# Reading a modelled interface: a minibinder against a cyclophilin-like domain-containing protein

The target is a bacterial cyclophilin-like domain-containing protein.

Target sequence: MFKPALLALASLAAVPFWSISADTGGIKVKITTGNQVMTATFYNNATTRELISRFPLTLPMEDLYNREMCYRFPEALPANELQTSGYEVGDIVYWAPRHSFVIMYEQNGERISNLQKIGRIHSGVGVFRHTGNADVTFEVAN

Starting binder: VLIQEKNGVRIYRVRRPVADVDDDAPVIDSASDLDDDAPPGPYVVPVGDEEVNVYVVVRDDDDQ

Predicted starting complex, target first:
């Protein structure tokens, strides 16, 4: 009988530290596609705060380049830590030039410019090698 | 190697040493710079210091 609603009510005057406080670490995110469920951690930055403020989101993601699931937002997200870097399988990134929110499911070795790191899926990202285009739901995990 | 075929557009990617690629080949930030109406290429994305990925785009009816 442990109710999340009681915790939410108790913290109305003080928002839970893991969702809005500066910096104590990442936010846990549940990612669902079809009947597959994954967990991820989103880092704490301007881009992730904007994304999380919109959760729950269901996005029609396109399977591109044998490496990524991609959704392009109609407007740019705030991003103030853009870098040129490689990536790892499981990374979630924002590629600023085309407002792209991206799950990396395959390593092709590339170094990508204008990349904001968002988070990382802990396990199960390999499902995207087989889904093709798919709707992907993002929500804060309990 | 063919890596994507959608809507009459095929995209090929080949890994090459940097020394094998023309210095004039356009460098792009990401494969995501390629869209449906991009010229055929080649396009280059860096892979470390010694290699690149080379992309070529081919369309079904653009025997040009």
């Amino acid at each position: 009988m442990f109710k999340p609603a009681l915790l939410a009510l108790a913290s109305l005057a003080a928002v839970p530290f893991w969702s809005i406080s500066a910096d104590t670490g990442g936010i846990k995110v549940k990612i669902t596609t079809g009947n597959q469920v994954m967990t991820a951690t989103f880092y704490n930055n301007a881009t992730t705060r904007e994304l999380i403020s919109r959760f729950p989101l269901t996005l029609p993601m396109e399977d591109l380049y044998n490496r990524e699931m991609c959704y392009r937002f109609p407007e740019a997200l705030p991003a103030n830590e853009l870098q040129t870097s490689g990536y790892e399988v499981g990374d979630i990134v924002y590629w600023a030039p085309r407002h792209s929110f991206v799950i990396m499911y395959e390593q092709n070795g590339e170094r990508i410019s204008n990349l904001q790191k968002i988070g990382r899926i802990h396990s199960g990202v390999g499902v995207f090698r087989h889904t093709g285009n798919a709707d992907v739901t993002f929500e804060v995990a309990n | 190697v063919l890596i994507q075929e959608k809507n009459g557009v095929r995209i090929y990617r080949v890994r090459r040493p940097v020394a094998d690629v023309d210095d004039d080949a356009p460098v792009i930030d990401s494969a995501s710079d390629l869209d449906d109406d991009a010229p055929p290429g080649p396009y280059v994305v860096p892979v470390g210091d010694e290699e690149v990925n080379v992309y070529v785009v081919v369309r079904d009816d653009d025997d040009q």

Every structure here is a computed model, and every verdict on binding is a prediction drawn from such a model, not a measurement.

## The binder's central loop

Classify the S30M/S32A variant of the starting design, which is the first baseline, as affinity-enhancing, affinity-reducing or neutral toward the target.

Affinity-reducing, by a wide margin, according to the prediction, so the baseline stays as it is. In the baseline, S30 hydrogen-bonds to target R67 and S32 to target E68, and both pack against target W95. S32 also makes a backbone hydrogen bond to target R98. The model cannot place M30 or A32 with confidence, so their contacts can't be compared. A likely reason is that neither new side chain can hydrogen-bond as serine does, but the round does not separate the two.

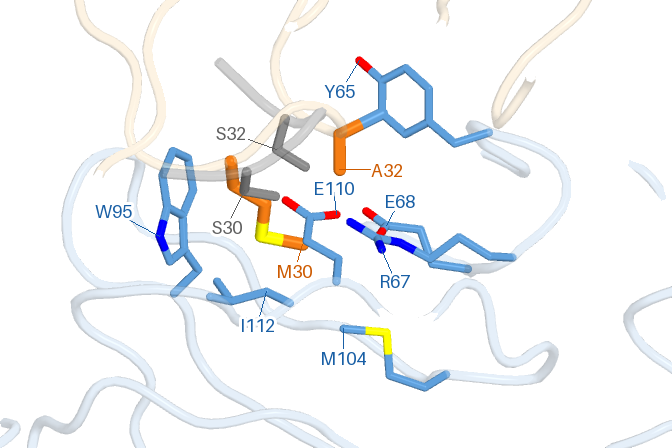
S30M/S32A in the binder's loop, with the old side chains in gray, the new ones in orange and target residues including R67, E68 and W95 in blue. These views use one predicted model apiece and draw its polar contacts as dashes; the text goes by what most predictions agree on, which may be fewer bonds.

In the same loop, is A31V/D33E likely to strengthen binding?

Yes, it is predicted to, and both replacements enter the baseline. A31 packs on target Y65. V31 still does, and adds a backbone hydrogen bond to target E110. E33 keeps D33's packing on target W95 and its negative charge. Elsewhere, the binder's D29 and S30 lose their packing on W95, while I3 gains a backbone-to-backbone hydrogen bond with target N66. The larger nonpolar side chain of V31 probably suits the aromatic Y65, though the gain belongs to the pair.

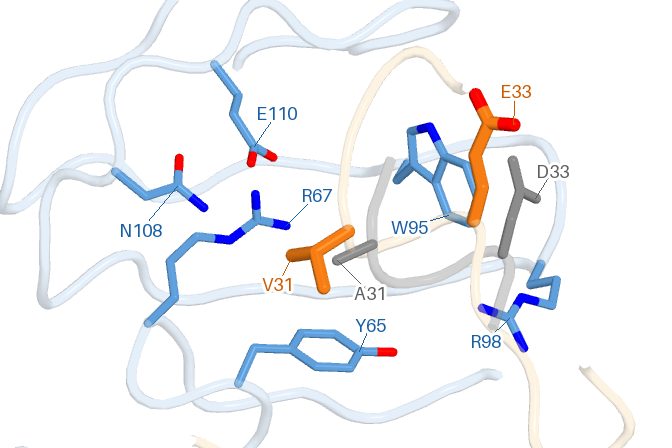
A31V/D33E, shown with target residues including Y65, W95 and E110.

## Strands two and three

Does P42R/E50G, one replacement on strand three and one in the loop after it, compromise recognition of the target?

No, predicted recognition improves, and the baseline takes on both. Neither position has a steady target contact before or after. The changes appear elsewhere: the binder's V47 now packs on target E110, while S32 loses its backbone hydrogen bond to target R98. That is a mixed exchange, and the contacts do not explain the gain.

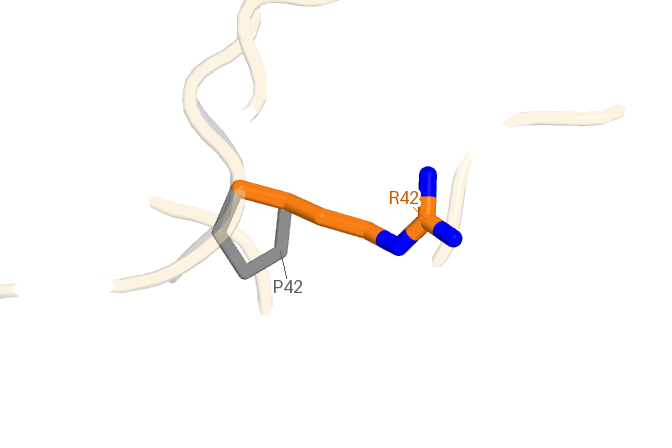
P42R on the binder's third strand, with no target residue close enough to be drawn.

Good or bad for binding: R15K/V47A?

Bad, and the predicted drop is large; the baseline is unchanged. R15, on strand two, hydrogen-bonds to the backbone of target N108, whereas K15 only grazes that residue. V47, on strand three, packs on target G109 and E110, whereas A47 makes just a slight contact with G109. Alanine is probably too small to fill valine's place, and lysine keeps the positive charge but not the hydrogen bond. The two losses come together, so their shares are unknown.

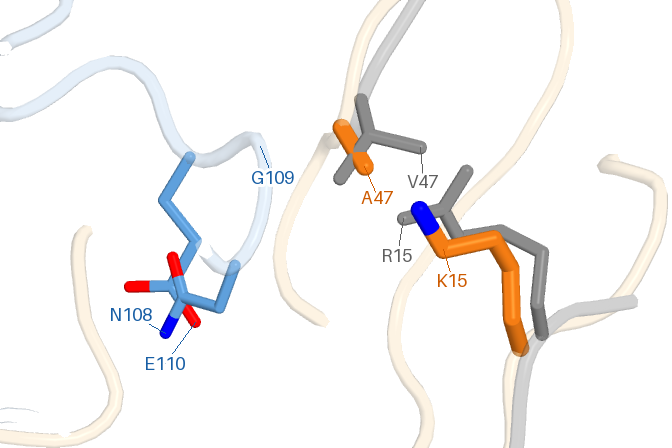
R15K/V47A, shown with target residues N108, G109 and E110.

## Strand one, the loop and the end of strand two

Does Q4Y/S30L favour binding or disfavour it?

It disfavours it strongly, by prediction, and is not kept. On strand one, Q4 hydrogen-bonds to the backbone of target Y65 and packs on its ring. Y4 packs on target L64 and Y65 but loses the hydrogen bond. In the loop, S30 hydrogen-bonds to target R67 and E110, while L30 makes only light contact with them. Leucine cannot hydrogen-bond through its side chain, which probably matters beside two charged residues. How much of the drop belongs to Y4 is not shown.

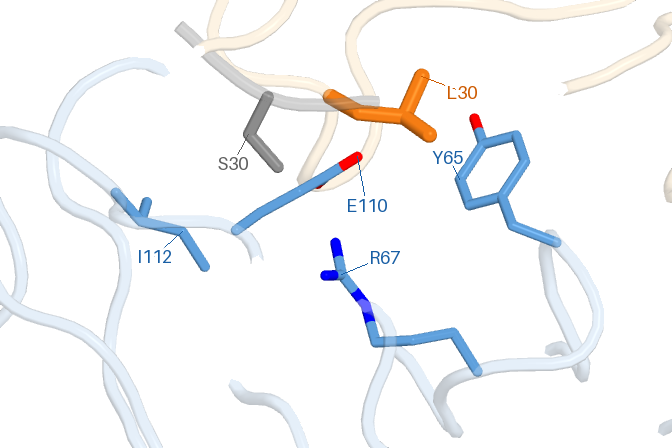
S30L in the binder's loop, shown with target residues Y65, R67, E110 and I112.

Classify P17R/V18K, at the end of strand two, as affinity-enhancing, affinity-reducing or neutral.

Affinity-enhancing, the model predicts, and both replacements join the baseline. Neither the old residues nor the new ones have a steady target contact. The one listed change is in the loop, where the binder's D35 now packs on target R98. The replacements add two positive charges, but nothing in the contacts shows how those would help.

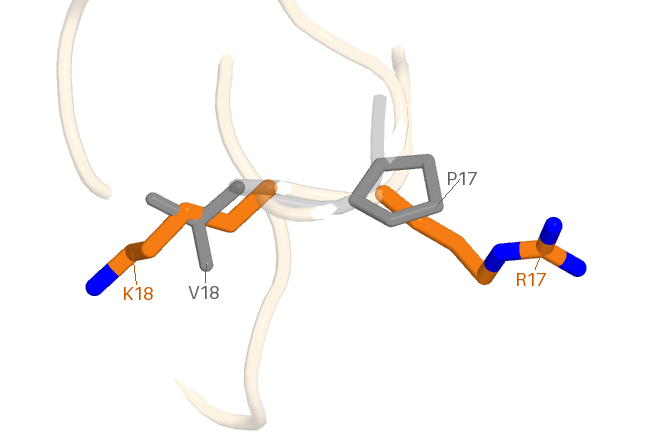
P17R/V18K at the end of the binder's second strand, with no target residue close enough to be drawn.

## Across strands one, two and three

Is L2A/V47F likely to strengthen binding?

No, it probably weakens it a great deal, and the baseline holds. L2 has only a slight contact with target N66, and A2 has the same. The visible change is on strand three: V47 packs on target G109 and E110, but F47 packs on N108 and G109 instead, giving up E110. Phenylalanine is probably too bulky to sit where valine does, although L2A is not tested separately.

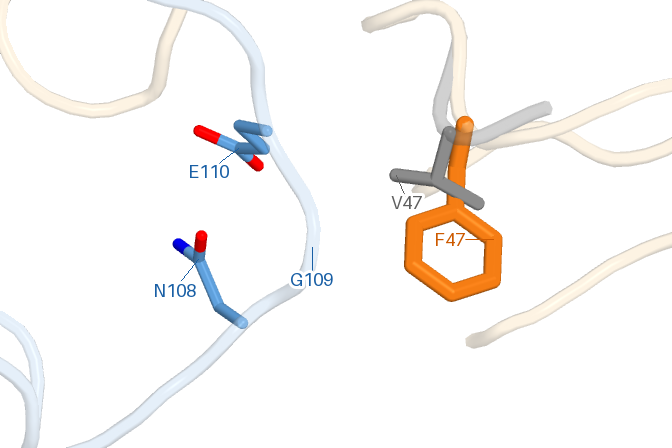
V47F on the binder's third strand, shown with target residues N108, G109 and E110.

Does K6Y, on strand one, compromise recognition of the target?

Yes, recognition is badly compromised in the prediction, and K6 stays. K6 forms a salt bridge with target E62, and Y6 has no steady contact at all. This replacement is made alone, so the loss is its own. The simplest inference is that the acidic E62 needs a positive partner, which tyrosine cannot be.

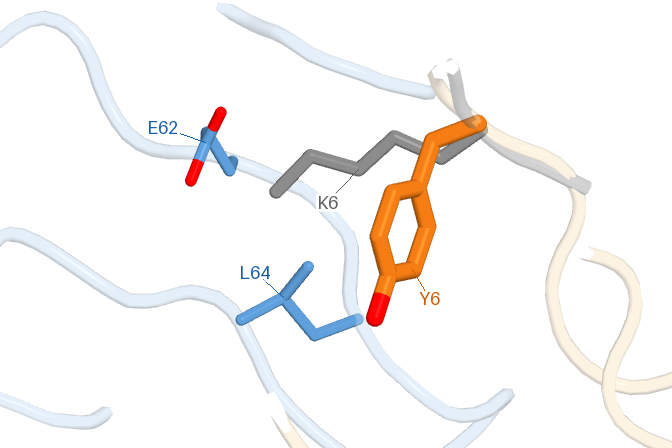
K6Y on the binder's first strand, shown with target residues E62 and L64.

Good or bad for binding: Q4N/R13I?

Bad, to a plain degree, by prediction, and neither is carried forward. N4 keeps both of Q4's contacts with target Y65, the packing and the hydrogen bond to its backbone. On strand two, R13's faint contact with target N108 disappears with I13. The binder's I3 even gains a backbone-to-backbone hydrogen bond with Y65. These contacts do not account for the drop.

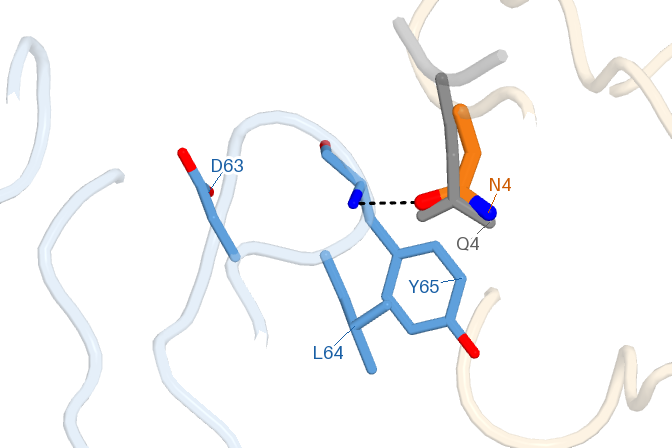
Q4N on the binder's first strand, shown with target residues D63, L64 and Y65.

Does R13S, made alone, favour binding or disfavour it?

Neither, it seems: the prediction barely moves, and the baseline keeps R13. S13 loses the same faint contact with target N108, and the binder's D35 no longer packs on target R98. R13's contact is probably too slight to matter much, so its loss alone is a doubtful explanation for the previous round.

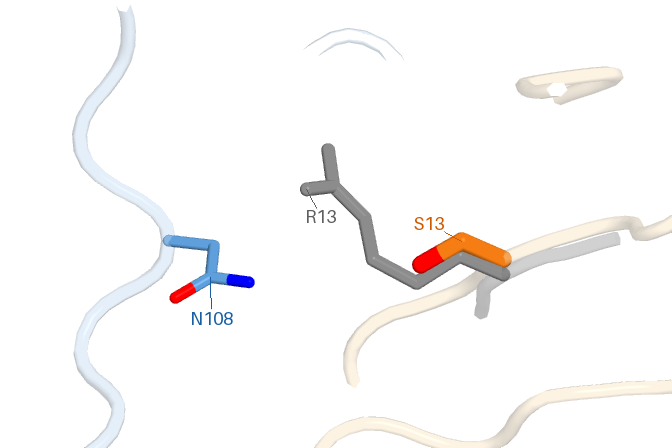
R13S on the binder's second strand, shown with target residue N108.

Classify I3V/Q4E, two neighbours on strand one, as affinity-enhancing, affinity-reducing or neutral.

Affinity-reducing, and severely so in the prediction; the baseline stands. I3 packs on target Y65 and N66 and shares a backbone-to-backbone hydrogen bond with N66. V3 keeps only the packing on Y65. E4 still hydrogen-bonds to the backbone of Y65 but no longer packs on it. Valine's smaller side chain may explain the thinner packing, but the round cannot say which replacement costs more.

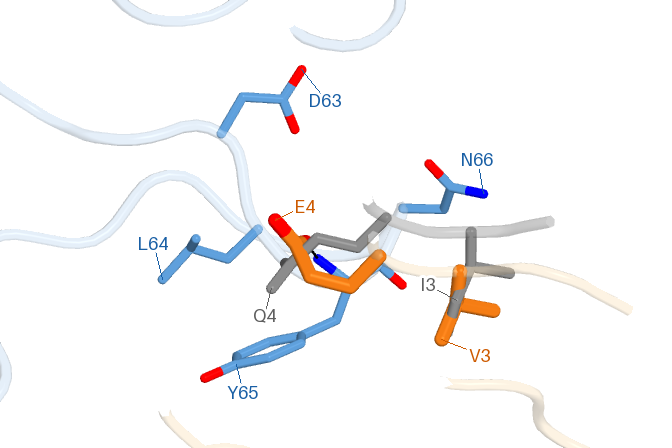
I3V/Q4E, shown with target residues D63, L64, Y65 and N66.

## The loop again, and strand four

Is V31P/S32H likely to strengthen binding?

No, it probably weakens it greatly, and the baseline is kept. This is surprising at first, because H32 touches more of the target than S32 does: it packs on Y65, E68, C70 and W95 and hydrogen-bonds to E68 and R72. Yet S32's hydrogen bond to target R67 goes, as does V31's backbone hydrogen bond to E110, and the binder's S30 loses its contacts with both residues. Proline's rigidity may disturb the loop, though histidine's part is not separated.

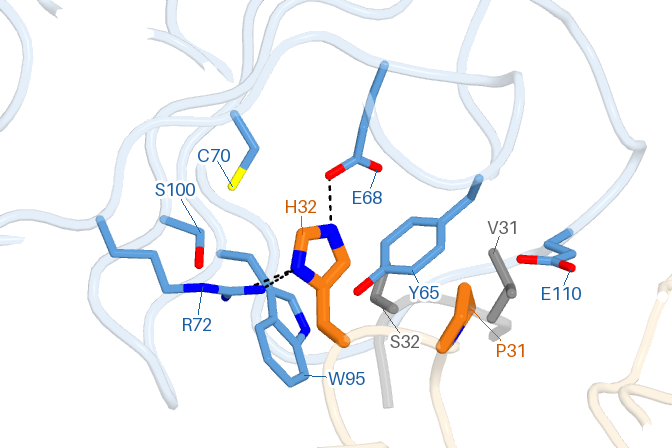
V31P/S32H in the binder's loop, shown with target residues including Y65, E68, W95 and E110.

Does E33G/V47I compromise recognition of the target?

Yes, the model expects weaker recognition, and neither replacement is kept. E33 packs on target W95, and G33, with no side chain, hardly reaches it. I47 retains V47's packing on target G109 and E110. The binder's S30 also loses its hydrogen bond to target R67. The missing side chain at 33 is the more visible change, but the round does not isolate it.

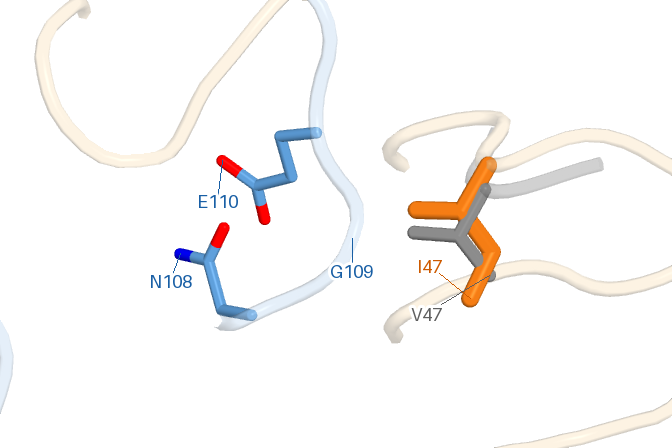
V47I on the binder's third strand, shown with target residues N108, G109 and E110.

Good or bad for binding: N53I, on strand four?

Bad, by a plain margin in the prediction, and N53 remains. N53 hydrogen-bonds to the backbone of target N108 and to E110. I53 packs on N108 but makes neither hydrogen bond, as expected of a nonpolar side chain. Made alone, this replacement suggests that the position calls for a polar group.

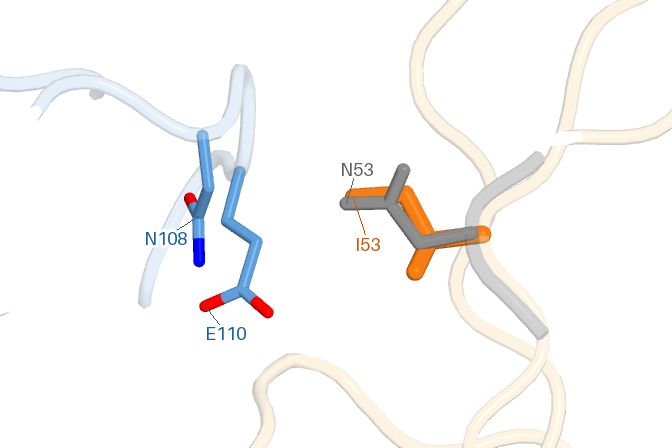
N53I on the binder's fourth strand, shown with target residues N108 and E110.

Does D35L, near the end of the loop, favour binding or disfavour it?

It favours it, by prediction, and L35 enters the baseline. D35 packs on target R98 and forms a salt bridge with it. L35 keeps the packing and gives up the salt bridge, and the binder's Y55 loses a hydrogen bond to target N108. The listed contacts only shrink, so they do not explain the gain. At most, they suggest that this salt bridge is dispensable.

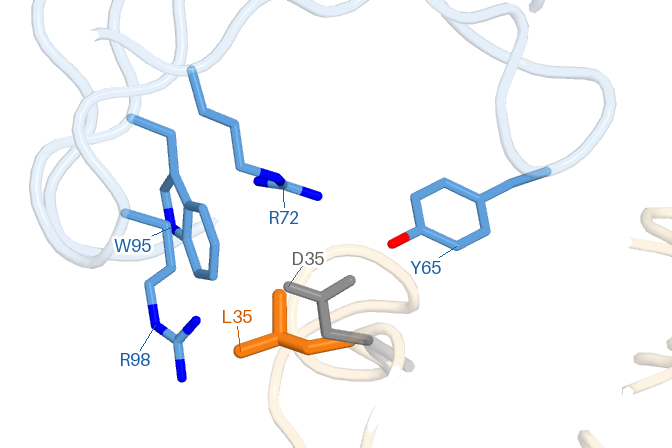
D35L in the binder's loop, shown with target residues Y65, R72, W95 and R98.

## Strands one and two together

Classify Q4N/R15L as affinity-enhancing, affinity-reducing or neutral.

Affinity-reducing, to a plain degree, in the prediction, so the baseline does not change. N4 keeps the hydrogen bond to the backbone of target Y65 and the packing on that residue, but loses Q4's packing on L64. L15 has no steady contact, where R15 hydrogen-bonds to the backbone of target N108. Leucine's nonpolar side chain cannot replace that bond, though N4 may share the blame.

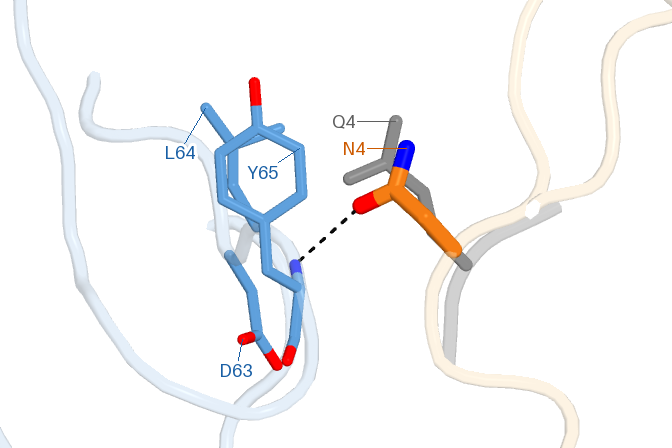
Q4N on the binder's first strand, shown with target residues D63, L64 and Y65.

The overall best is therefore the baseline that carries A31V/D33E, P42R/E50G, P17R/V18K and D35L. It is predicted to bind far better than the starting design.

Final binder: VLIQEKNGVRIYRVRRRKADVDDDAPVIDSVSELLDDAPPGRYVVPVGDGEVNVYVVVRDDDDQ

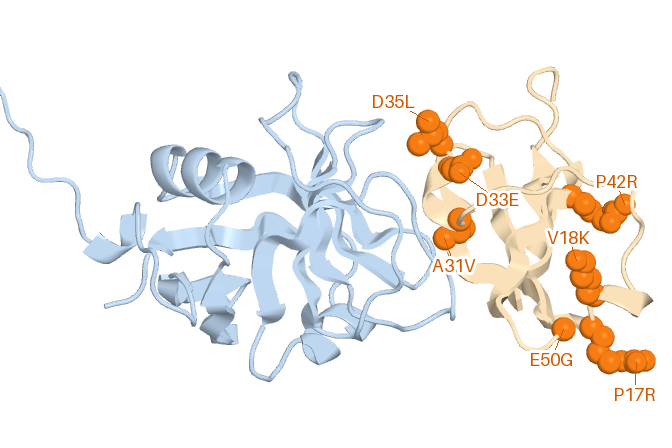
The whole final complex, with the target in pale blue, the binder in pale orange and the side chains that differ from the start as orange spheres.

## What this target wants from a binder

The predictions favor a positive charge at binder position 6, facing target E62, and a polar side chain at 53, reaching N108 and E110. These are the clearest lessons, because K6Y and N53I are each tested alone.

Other preferences are less certain, since the replacements come in pairs. Position 15 seems to want arginine: both lysine and leucine lose its hydrogen bond to N108. Position 47 seems to want a mid-sized nonpolar side chain against G109 and E110. Alanine loses most of that contact and phenylalanine shifts it, while isoleucine keeps it in a round that still fares worse. Glutamine at 4 and isoleucine at 3 serve the stretch around Y65 and N66, and no replacement tried at either helps.

In the loop, small polar serines at 30 and 32 look worth keeping near R67, W95 and E110. Valine at 31 suits Y65, and a side chain long enough to pack on W95 seems useful at 33. Leucine at 35 is favored when tested alone, for reasons the contacts leave open. Position 13 tolerates serine.

What to avoid, on these predictions, is a nonpolar side chain where a hydrogen bond is being made, the loss of the charge facing E62, and proline at 31, though that last warning comes from a paired round. Extra contacts are no guarantee, as H32 shows. Nor is their absence a verdict: the replacements at 17, 18, 42 and 50 come with predicted gains without touching the target.